Target, a plasmid stabilization system protein from the PVC group: MNVQLSGEAERDLLNGVAFYDGGDRHAGDHFLESLTTDLRSLSFLGGVHAMRHGYHCMSASRFPFAIYYAVDSGSIFVIAILDERRDPGWIANRLQLG

Starting binder, a 122-residue nanobody: QVQLQESGGGLVQPGGSLRLSCAASGFLFRLYAMSWVRQAPGEGREWVSDINRKGREKYYADSVKGRFTIARDNVKNTLYLLMDSLKSDDTAVYYCARPAIPVVTLGNYAYWGQGTQVTVSS

Predicted complex (target, then binder):
Amino acid sequence: MNVQLSGEAERDLLNGVAFYDGGDRHAGDHFLESLTTDLRSLSFLGGVHAMRHGYHCMSASRFPFAIYYAVDSGSIFVIAILDERRDPGWIANRLQLG
Amino acid sequence: QVQLQESGGGLVQPGGSLRLSCAASGFLFRLYAMSWVRQAPGEGREWVSDINRKGREKYYADSVKGRFTIARDNVKNTLYLLMDSLKSDDTAVYYCARPAIPVVTLGNYAYWGQGTQVTVSS
């Protein structure tokens, strides 16, 4: 299955990179590499994860982030990549389509 | 929508030089690794070069090492390929390509430009 990122998910990744770069100048690149490995796994694991807020939700393997995605006609569309420790109400609002 | 537009191709003599450009829009260019891929007449596509998002890690096919230089400008959202010491074997359509996810996975390009023709002949 093909994996695609929304513009919002791209921003989420960049924000995560910036957050981790604040501690160690290579930590943001490690974050991106790890999250990209998780995203690549969706090409064969897409659809197996439990639903949260109307989307499949996969926990990242090495960072406290969750990847929210939909499956549509054999494609994976990633709509958000959010810190798991954020306020649940904020996460729910972020994931509403309208 | 992701758009990639190559330019800078043309006719050049053996030993000559060209600079290819790829203007990118519709995505966060600075987040993604980028690639150049070429296709000679009647042949499959051949990977040429990769560059990571920051422009610090650069990789080349053995056939072009020492002659080609990949570069990027994350302010102008532009990818470059500087081609020196051109040979007839370099004649091909050159494509700018982007992976589906930010880190390059060899052979897995989701988006392609329309290509720019490079012709090396005497």

The site is mostly helical, with a neighboring strand. Target leucines L5, L13, L32 and L39 form a hydrophobic surface, bordered by T36 and the charged E10, D29 and R40. The nanobody's CDR1 loop meets target E10, CDR2 faces D29, and CDR3 lies across the leucines toward R40. Numbering is sequential along each chain and follows no antibody scheme.

All structures and binding outcomes here are computed rather than measured. Each mutant is built on, and compared with, the baseline: the best design so far.

## Mutant 1: position 27

Can you tell whether F27->G gives the target a stronger partner?

Result: No, an equivalent one is predicted, and the baseline stays. Binder F27 only grazes target E10, as does glycine, so the ring seems to contribute little. Elsewhere, binder I101 gains contact with target L39.

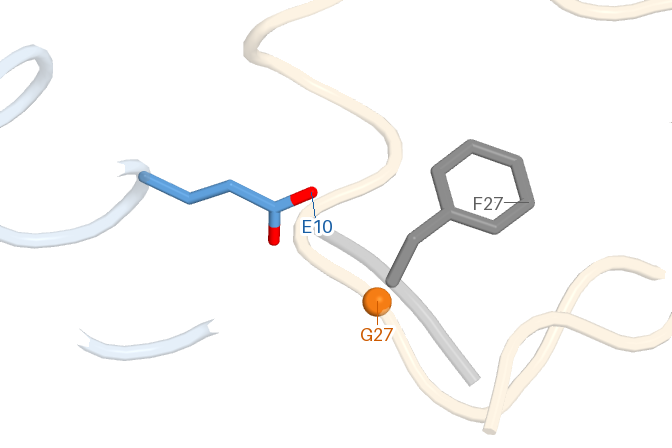
F27->G beside target E10, with the old side chain gray, the new one orange and target residues blue. Throughout, dashed lines are the polar contacts of just the one model drawn; the description keeps to bonds found in a majority of the models.

## Mutant 2: positions 101 and 102

Might I101->L + P102->I be expected to bind more poorly?

Result: Yes, poorer binding is expected. In the baseline, binder I101 rests against target T36 and R40, and binder P102 against target L5, L13 and L32. The mutant cannot be placed reliably, so its contacts are unknown, and this pair alone cannot show which substitution is responsible.

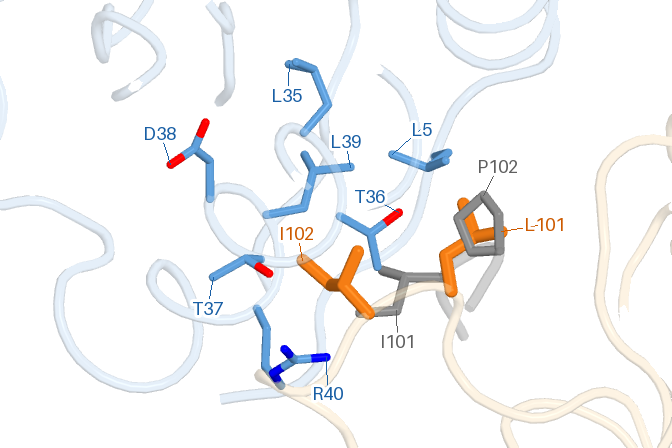
I101->L + P102->I laid onto the baseline pose, near target L5, T36, L39 and R40.

## Mutant 3: positions 28 and 102

How does predicted affinity change with L28->E + P102->L?

Result: It falls, and the binding pose becomes uncertain. Binder L28 lies against target E10 and R11, so glutamate could bring a like charge near E10. Replacing binder P102 also removes a ring that restrains the loop. Either could hurt.

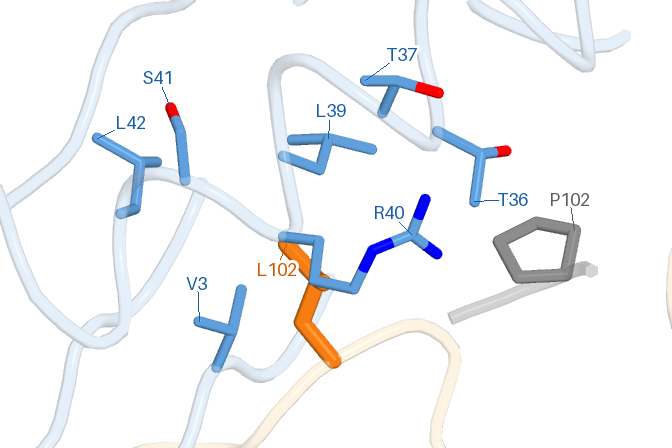
P102->L laid onto the baseline pose, with target V3, T36, L39 and R40.

## Mutant 4: positions 102 and 103

Does P102->N + V103->H make this a better binder?

Result: No, it is predicted to be worse, with no dependable pose. Binder P102 covers target leucines and binder V103 touches target T36. More polar side chains may suit this surface poorly, since burying them costs hydrogen bonds to water.

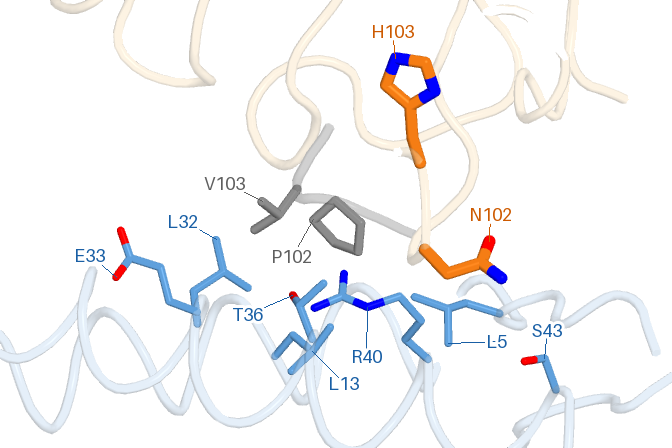
P102->N + V103->H overlaid on the baseline pose, near target L5, L13, L32 and T36.

## Mutant 5: positions 101 and 102

Would you expect I101->L + P102->V to give the target a stronger partner?

Result: No, a weaker one is predicted, and its placement is unclear. Valine keeps binder position 102 small and nonpolar, which hints that hydrophobicity alone is not enough against the target leucines.

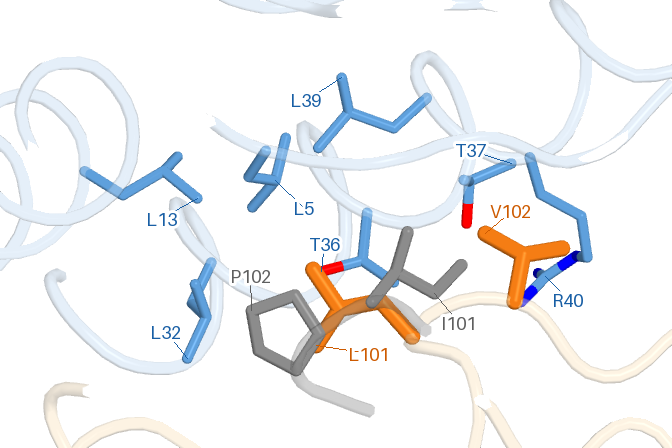
I101->L + P102->V laid onto the baseline pose, near target L5, L32, T36 and R40.

## Mutant 6: positions 53 and 101

Might R53->W + I101->Q weaken binding?

Result: Yes, weaker binding is expected, and no reliable pose emerges. Tryptophan cannot reproduce the salt bridge from binder R53 to target D29, while glutamine puts a polar amide where binder I101 leans on target T36 and R40. Their effects cannot be separated.

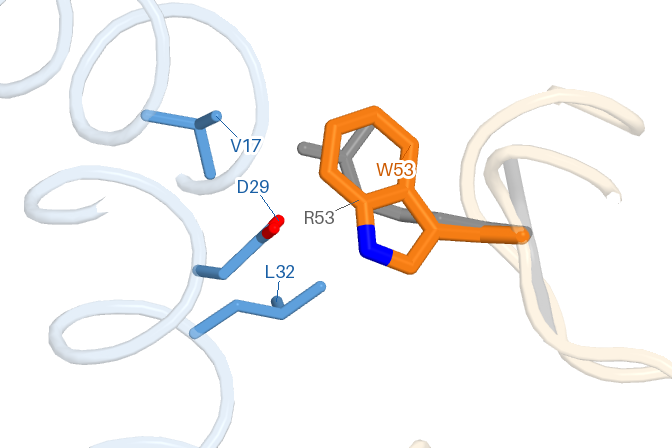
R53->W overlaid on the baseline pose, with target V17, D29 and L32.

## Mutant 7: position 103

What happens to predicted affinity with V103->T?

Result: It holds about steady, and the baseline stays. Binder T103 keeps valine's contact with target T36 and adds L32, while binder P102 loses target L13. Threonine has nearly valine's shape, which probably explains why its hydroxyl is tolerated.

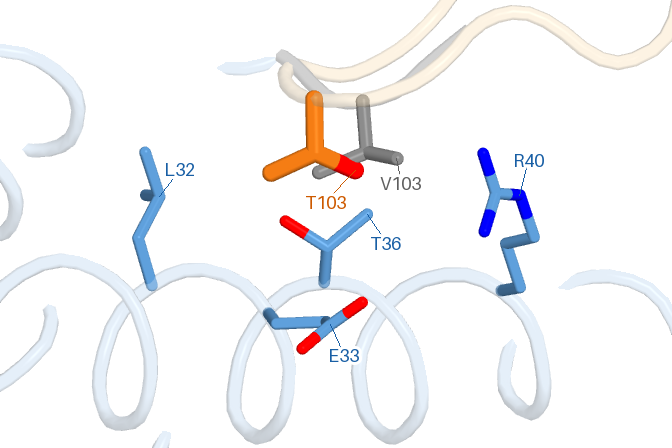
V103->T among target L32, E33, T36 and R40.

## Mutant 8: position 101

Does I101->L make the nanobody a better binder?

Result: Yes, it is predicted to be far better, and it becomes the baseline. Binder L101 still meets target T36 and R40 and now reaches L5 and L39. Leucine branches farther from the backbone than isoleucine, which may fit this hydrophobic patch better. The gain comes although binder R98 loses its salt bridge to target E10, and binder R53 and P102 lose contact with target L32 and L13, respectively.

Mutants 2 and 5 contain this same substitution, so their losses now point to replacing P102.

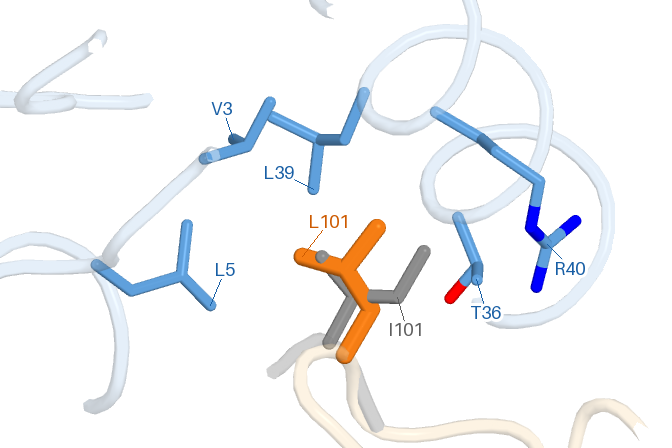
I101->L with target V3, L5, T36, L39 and R40.

## Mutant 9: positions 104 and 106

Can you judge whether V104->S + L106->R gives the target a stronger partner?

Result: Yes, a stronger partner is predicted, and both substitutions join the baseline. Neither binder position touches the target consistently, before or after, so the contacts do not explain the gain.

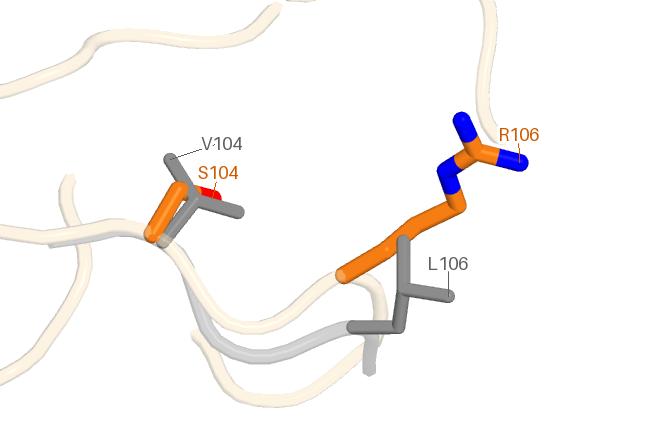
V104->S + L106->R, with no target residue near enough to draw.

## Mutant 10: positions 102 and 103

Might P102->L + V103->L be expected to bind less well?

Result: Yes, far poorer binding is expected. Binder L102 keeps proline's contact with target L32 but loses L5. Binder L103 keeps target T36 and adds a backbone hydrogen bond to R40, but gives up L32 and E33. Binder L101 also loses target T36, and binder T105 its hydrogen bond to target R40, suggesting that the bulkier pair shifts the loop.

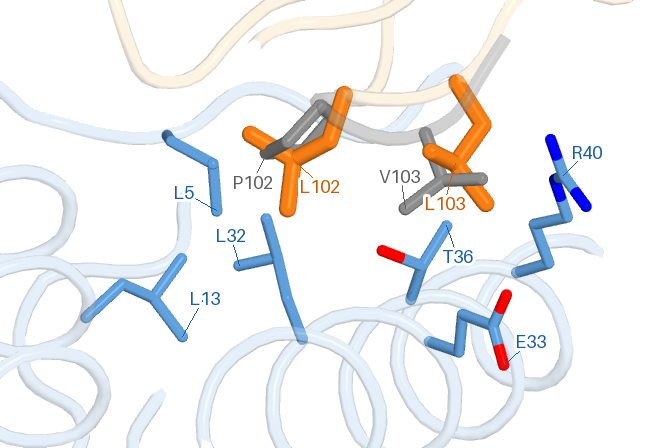
P102->L + V103->L near target L5, L32, E33, T36 and R40.

## Mutant 11: position 101

How would you describe the change in predicted affinity from L101->T?

Result: It falls sharply. Binder T101 makes a hydrogen bond to target R40, but leucine's packing against target L5, T36, L39 and R40 disappears, and binder P102 loses target L5. A short polar side chain apparently cannot fill this space.

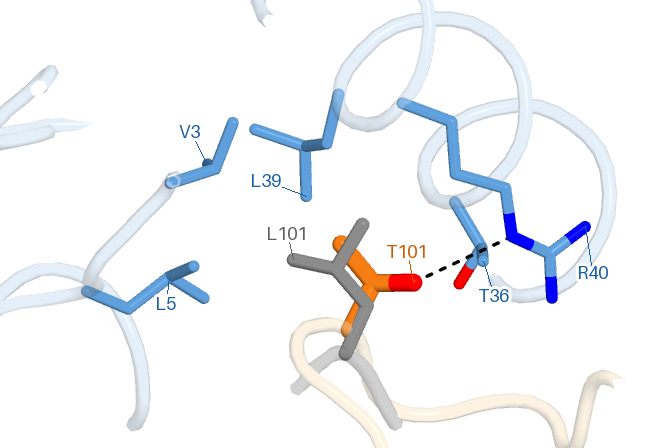
L101->T with target V3, L5, T36, L39 and R40.

## Mutant 12: positions 31 and 100

Does L31->V + A100->V make this a better binder?

Result: No, the prediction is far worse, with no trustworthy pose. Binder L31 spans target E10, L13, L14 and L32, a reach that valine may lack. Binder A100 only brushes target V3, but extra bulk there could disturb CDR3. Neither change is tested alone.

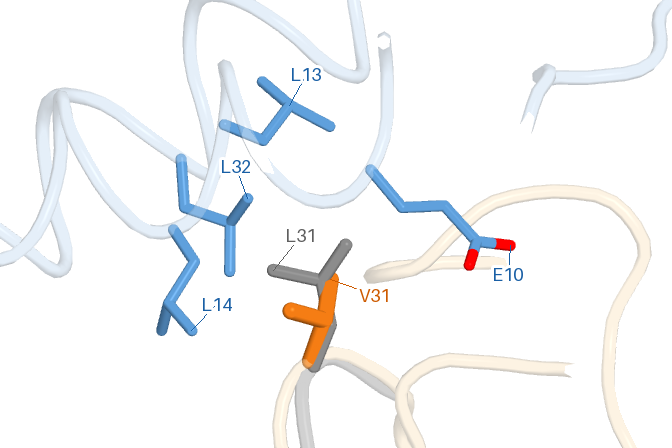
L31->V with target E10, L13, L14 and L32.

## Mutant 13: positions 54 and 56

Would K54->D + R56->D give the target a stronger partner?

Result: Yes, a stronger one is predicted, and the pair enters the baseline. Binder R56 has no stable target contact, whereas D56 forms a salt bridge with target R25. Binder K54 only skims target D21 and D29, and D54 puts a like charge near D29. The new bridge plausibly outweighs that repulsion, though the gain belongs to the pair.

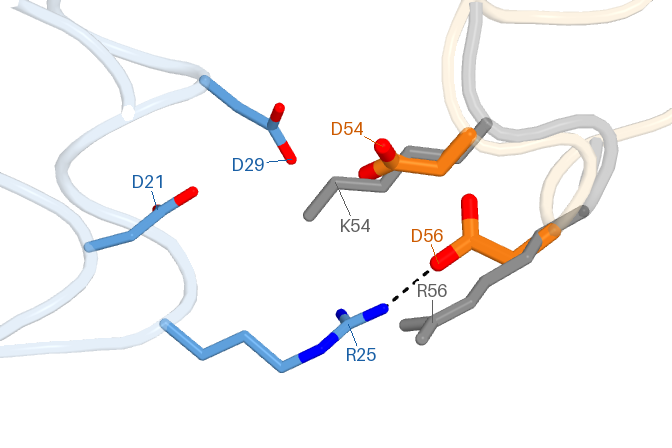
K54->D + R56->D near target D21, R25 and D29.

## Mutant 14: positions 32 and 105

Might the Y32->V + T105->P mutant bind more poorly?

Result: Yes, much poorer binding is expected, and the pose is unresolved. Binder Y32 hydrogen-bonds to target E10, and binder T105 to target R40. Neither new side chain can form such a bond, so the pair may loosen both CDR1 and CDR3.

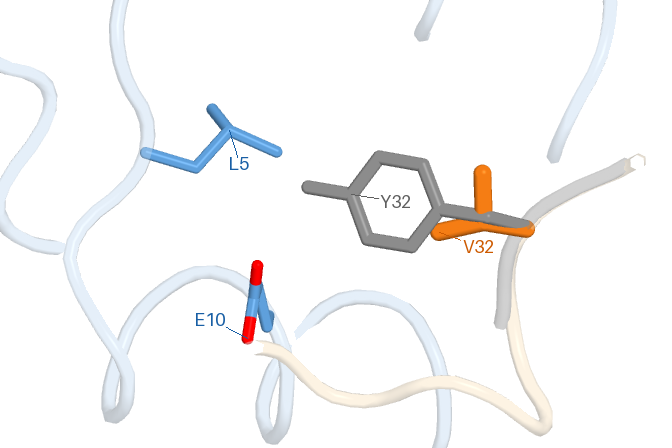
Y32->V laid onto the baseline pose, beside target L5 and E10.

## Mutant 15: position 102

How does predicted affinity respond to P102->E?

Result: It falls steeply, and the mutant cannot be positioned with confidence. Binder P102 sits against target L5 and L32, an unfavorable setting for a charge. Mutants with nonpolar replacements also fare worse, so proline's shape or rigidity probably matters too.

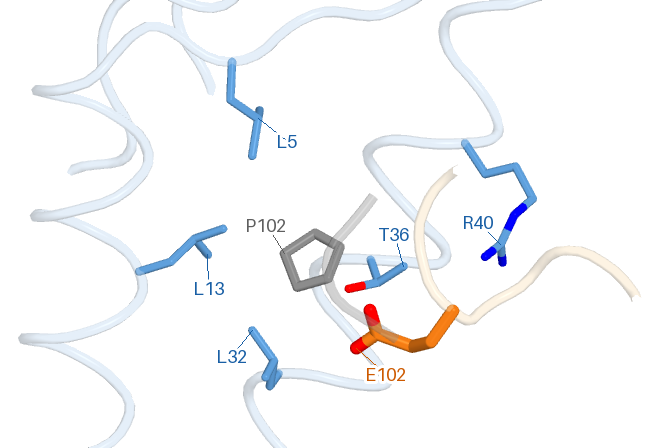
P102->E overlaid on the baseline pose, near target L5, L13, L32, T36 and R40.

## Mutant 16: positions 27 and 32

Does F27->V + Y32->F improve the binder?

Result: No, it is predicted to be far worse. Binder F32 still touches target E10 but lacks the hydroxyl for tyrosine's hydrogen bond, and binder V27 makes no lasting contact. Binder L28 loses its backbone hydrogen bond to target E10, while binder R30 and L31 lose contact with target L14 and E10, respectively. Since position 27 tolerates glycine in mutant 1, the missing hydroxyl is the likelier cause, although it is not isolated.

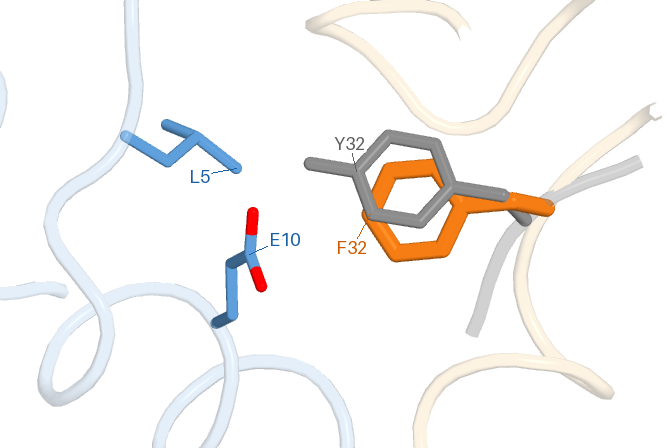
Y32->F beside target L5 and E10.

## Mutant 17: positions 28 and 103

Can you tell whether L28->R + V103->L gives the target a stronger partner?

Result: No, a far weaker one is predicted. Binder R28 keeps leucine's contacts with target E10 and L14 and adds a hydrogen bond to the backbone of target G7, but it lies against the similarly charged target R11. Binder L103 touches the same residues as valine, and binder R53 loses a salt bridge to target D21. Repulsion is a plausible cause, but leucine at 103 also appears in mutant 10 and may contribute.

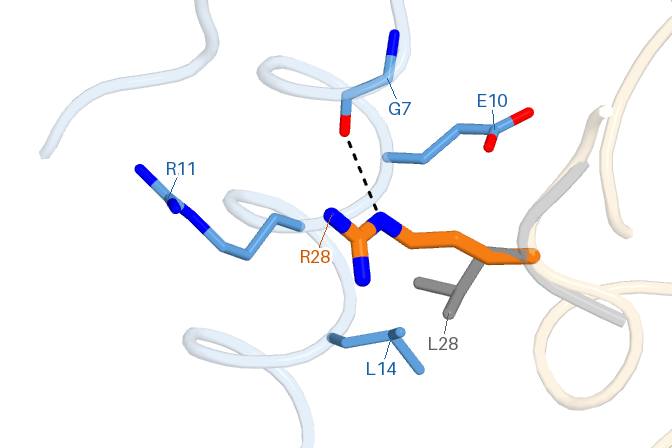
L28->R with target G7, E10, R11 and L14.

## Mutant 18: position 108

Might N108->D be expected to weaken binding?

Result: No, predicted binding is similar, and the baseline stays. Neither side chain holds a contact with the target. Binder V103 gains a backbone hydrogen bond to target R40, without evident benefit.

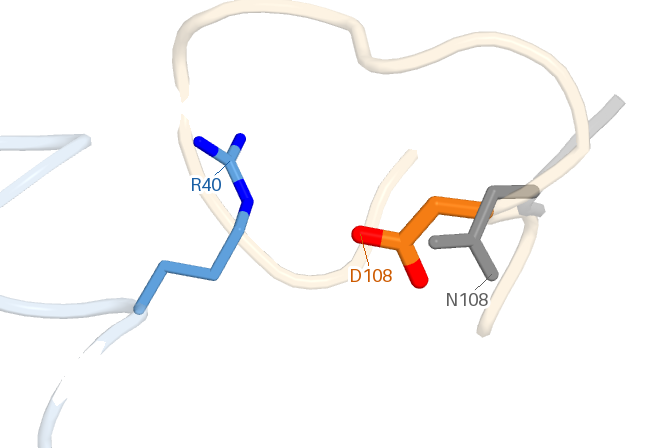
N108->D, shown with target R40.

## What the predictions favor

The best design is mutant 13, which carries K54->D + R56->D + I101->L + V104->S + L106->R and is predicted to bind far better than the start, in a confidently modelled pose.

Its sequence: QVQLQESGGGLVQPGGSLRLSCAASGFLFRLYAMSWVRQAPGEGREWVSDINRDGDEKYYADSVKGRFTIARDNVKNTLYLLMDSLKSDDTAVYYCARPALPVSTRGNYAYWGQGTQVTVSS

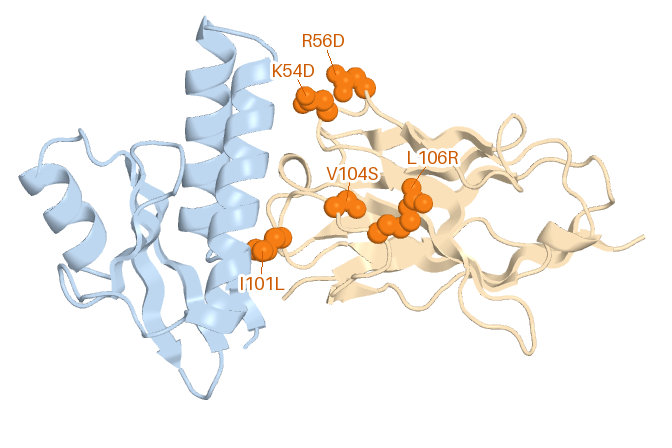
The whole final complex, with the target pale blue, the binder pale orange and side chains that differ from the start as orange spheres.

In CDR3, the predictions favor a close hydrophobic fit: leucine at binder 101 to reach target L5 and L39, proline at 102 against target L5 and L32, and a small branched residue at 103, valine or possibly threonine. Binder T105 supplies a hydrogen bond to target R40, and binder S104 and R106 are favored together for reasons the contacts leave open.

In CDR1, they favor holding target E10 through the hydroxyl of binder Y32 and the backbone of binder L28, with leucines at 28 and 31 covering the nearby target leucines. In CDR2, they favor complementary charges, with binder R53 facing target D21 and D29, and binder D56, introduced alongside D54, facing target R25.

The predictions argue against replacing binder P102 or placing a short polar residue at 101. Less directly, the paired mutants warn against charge at binder 28, a shorter side chain at 31, loss of the hydroxyl at 32 and added bulk at 103.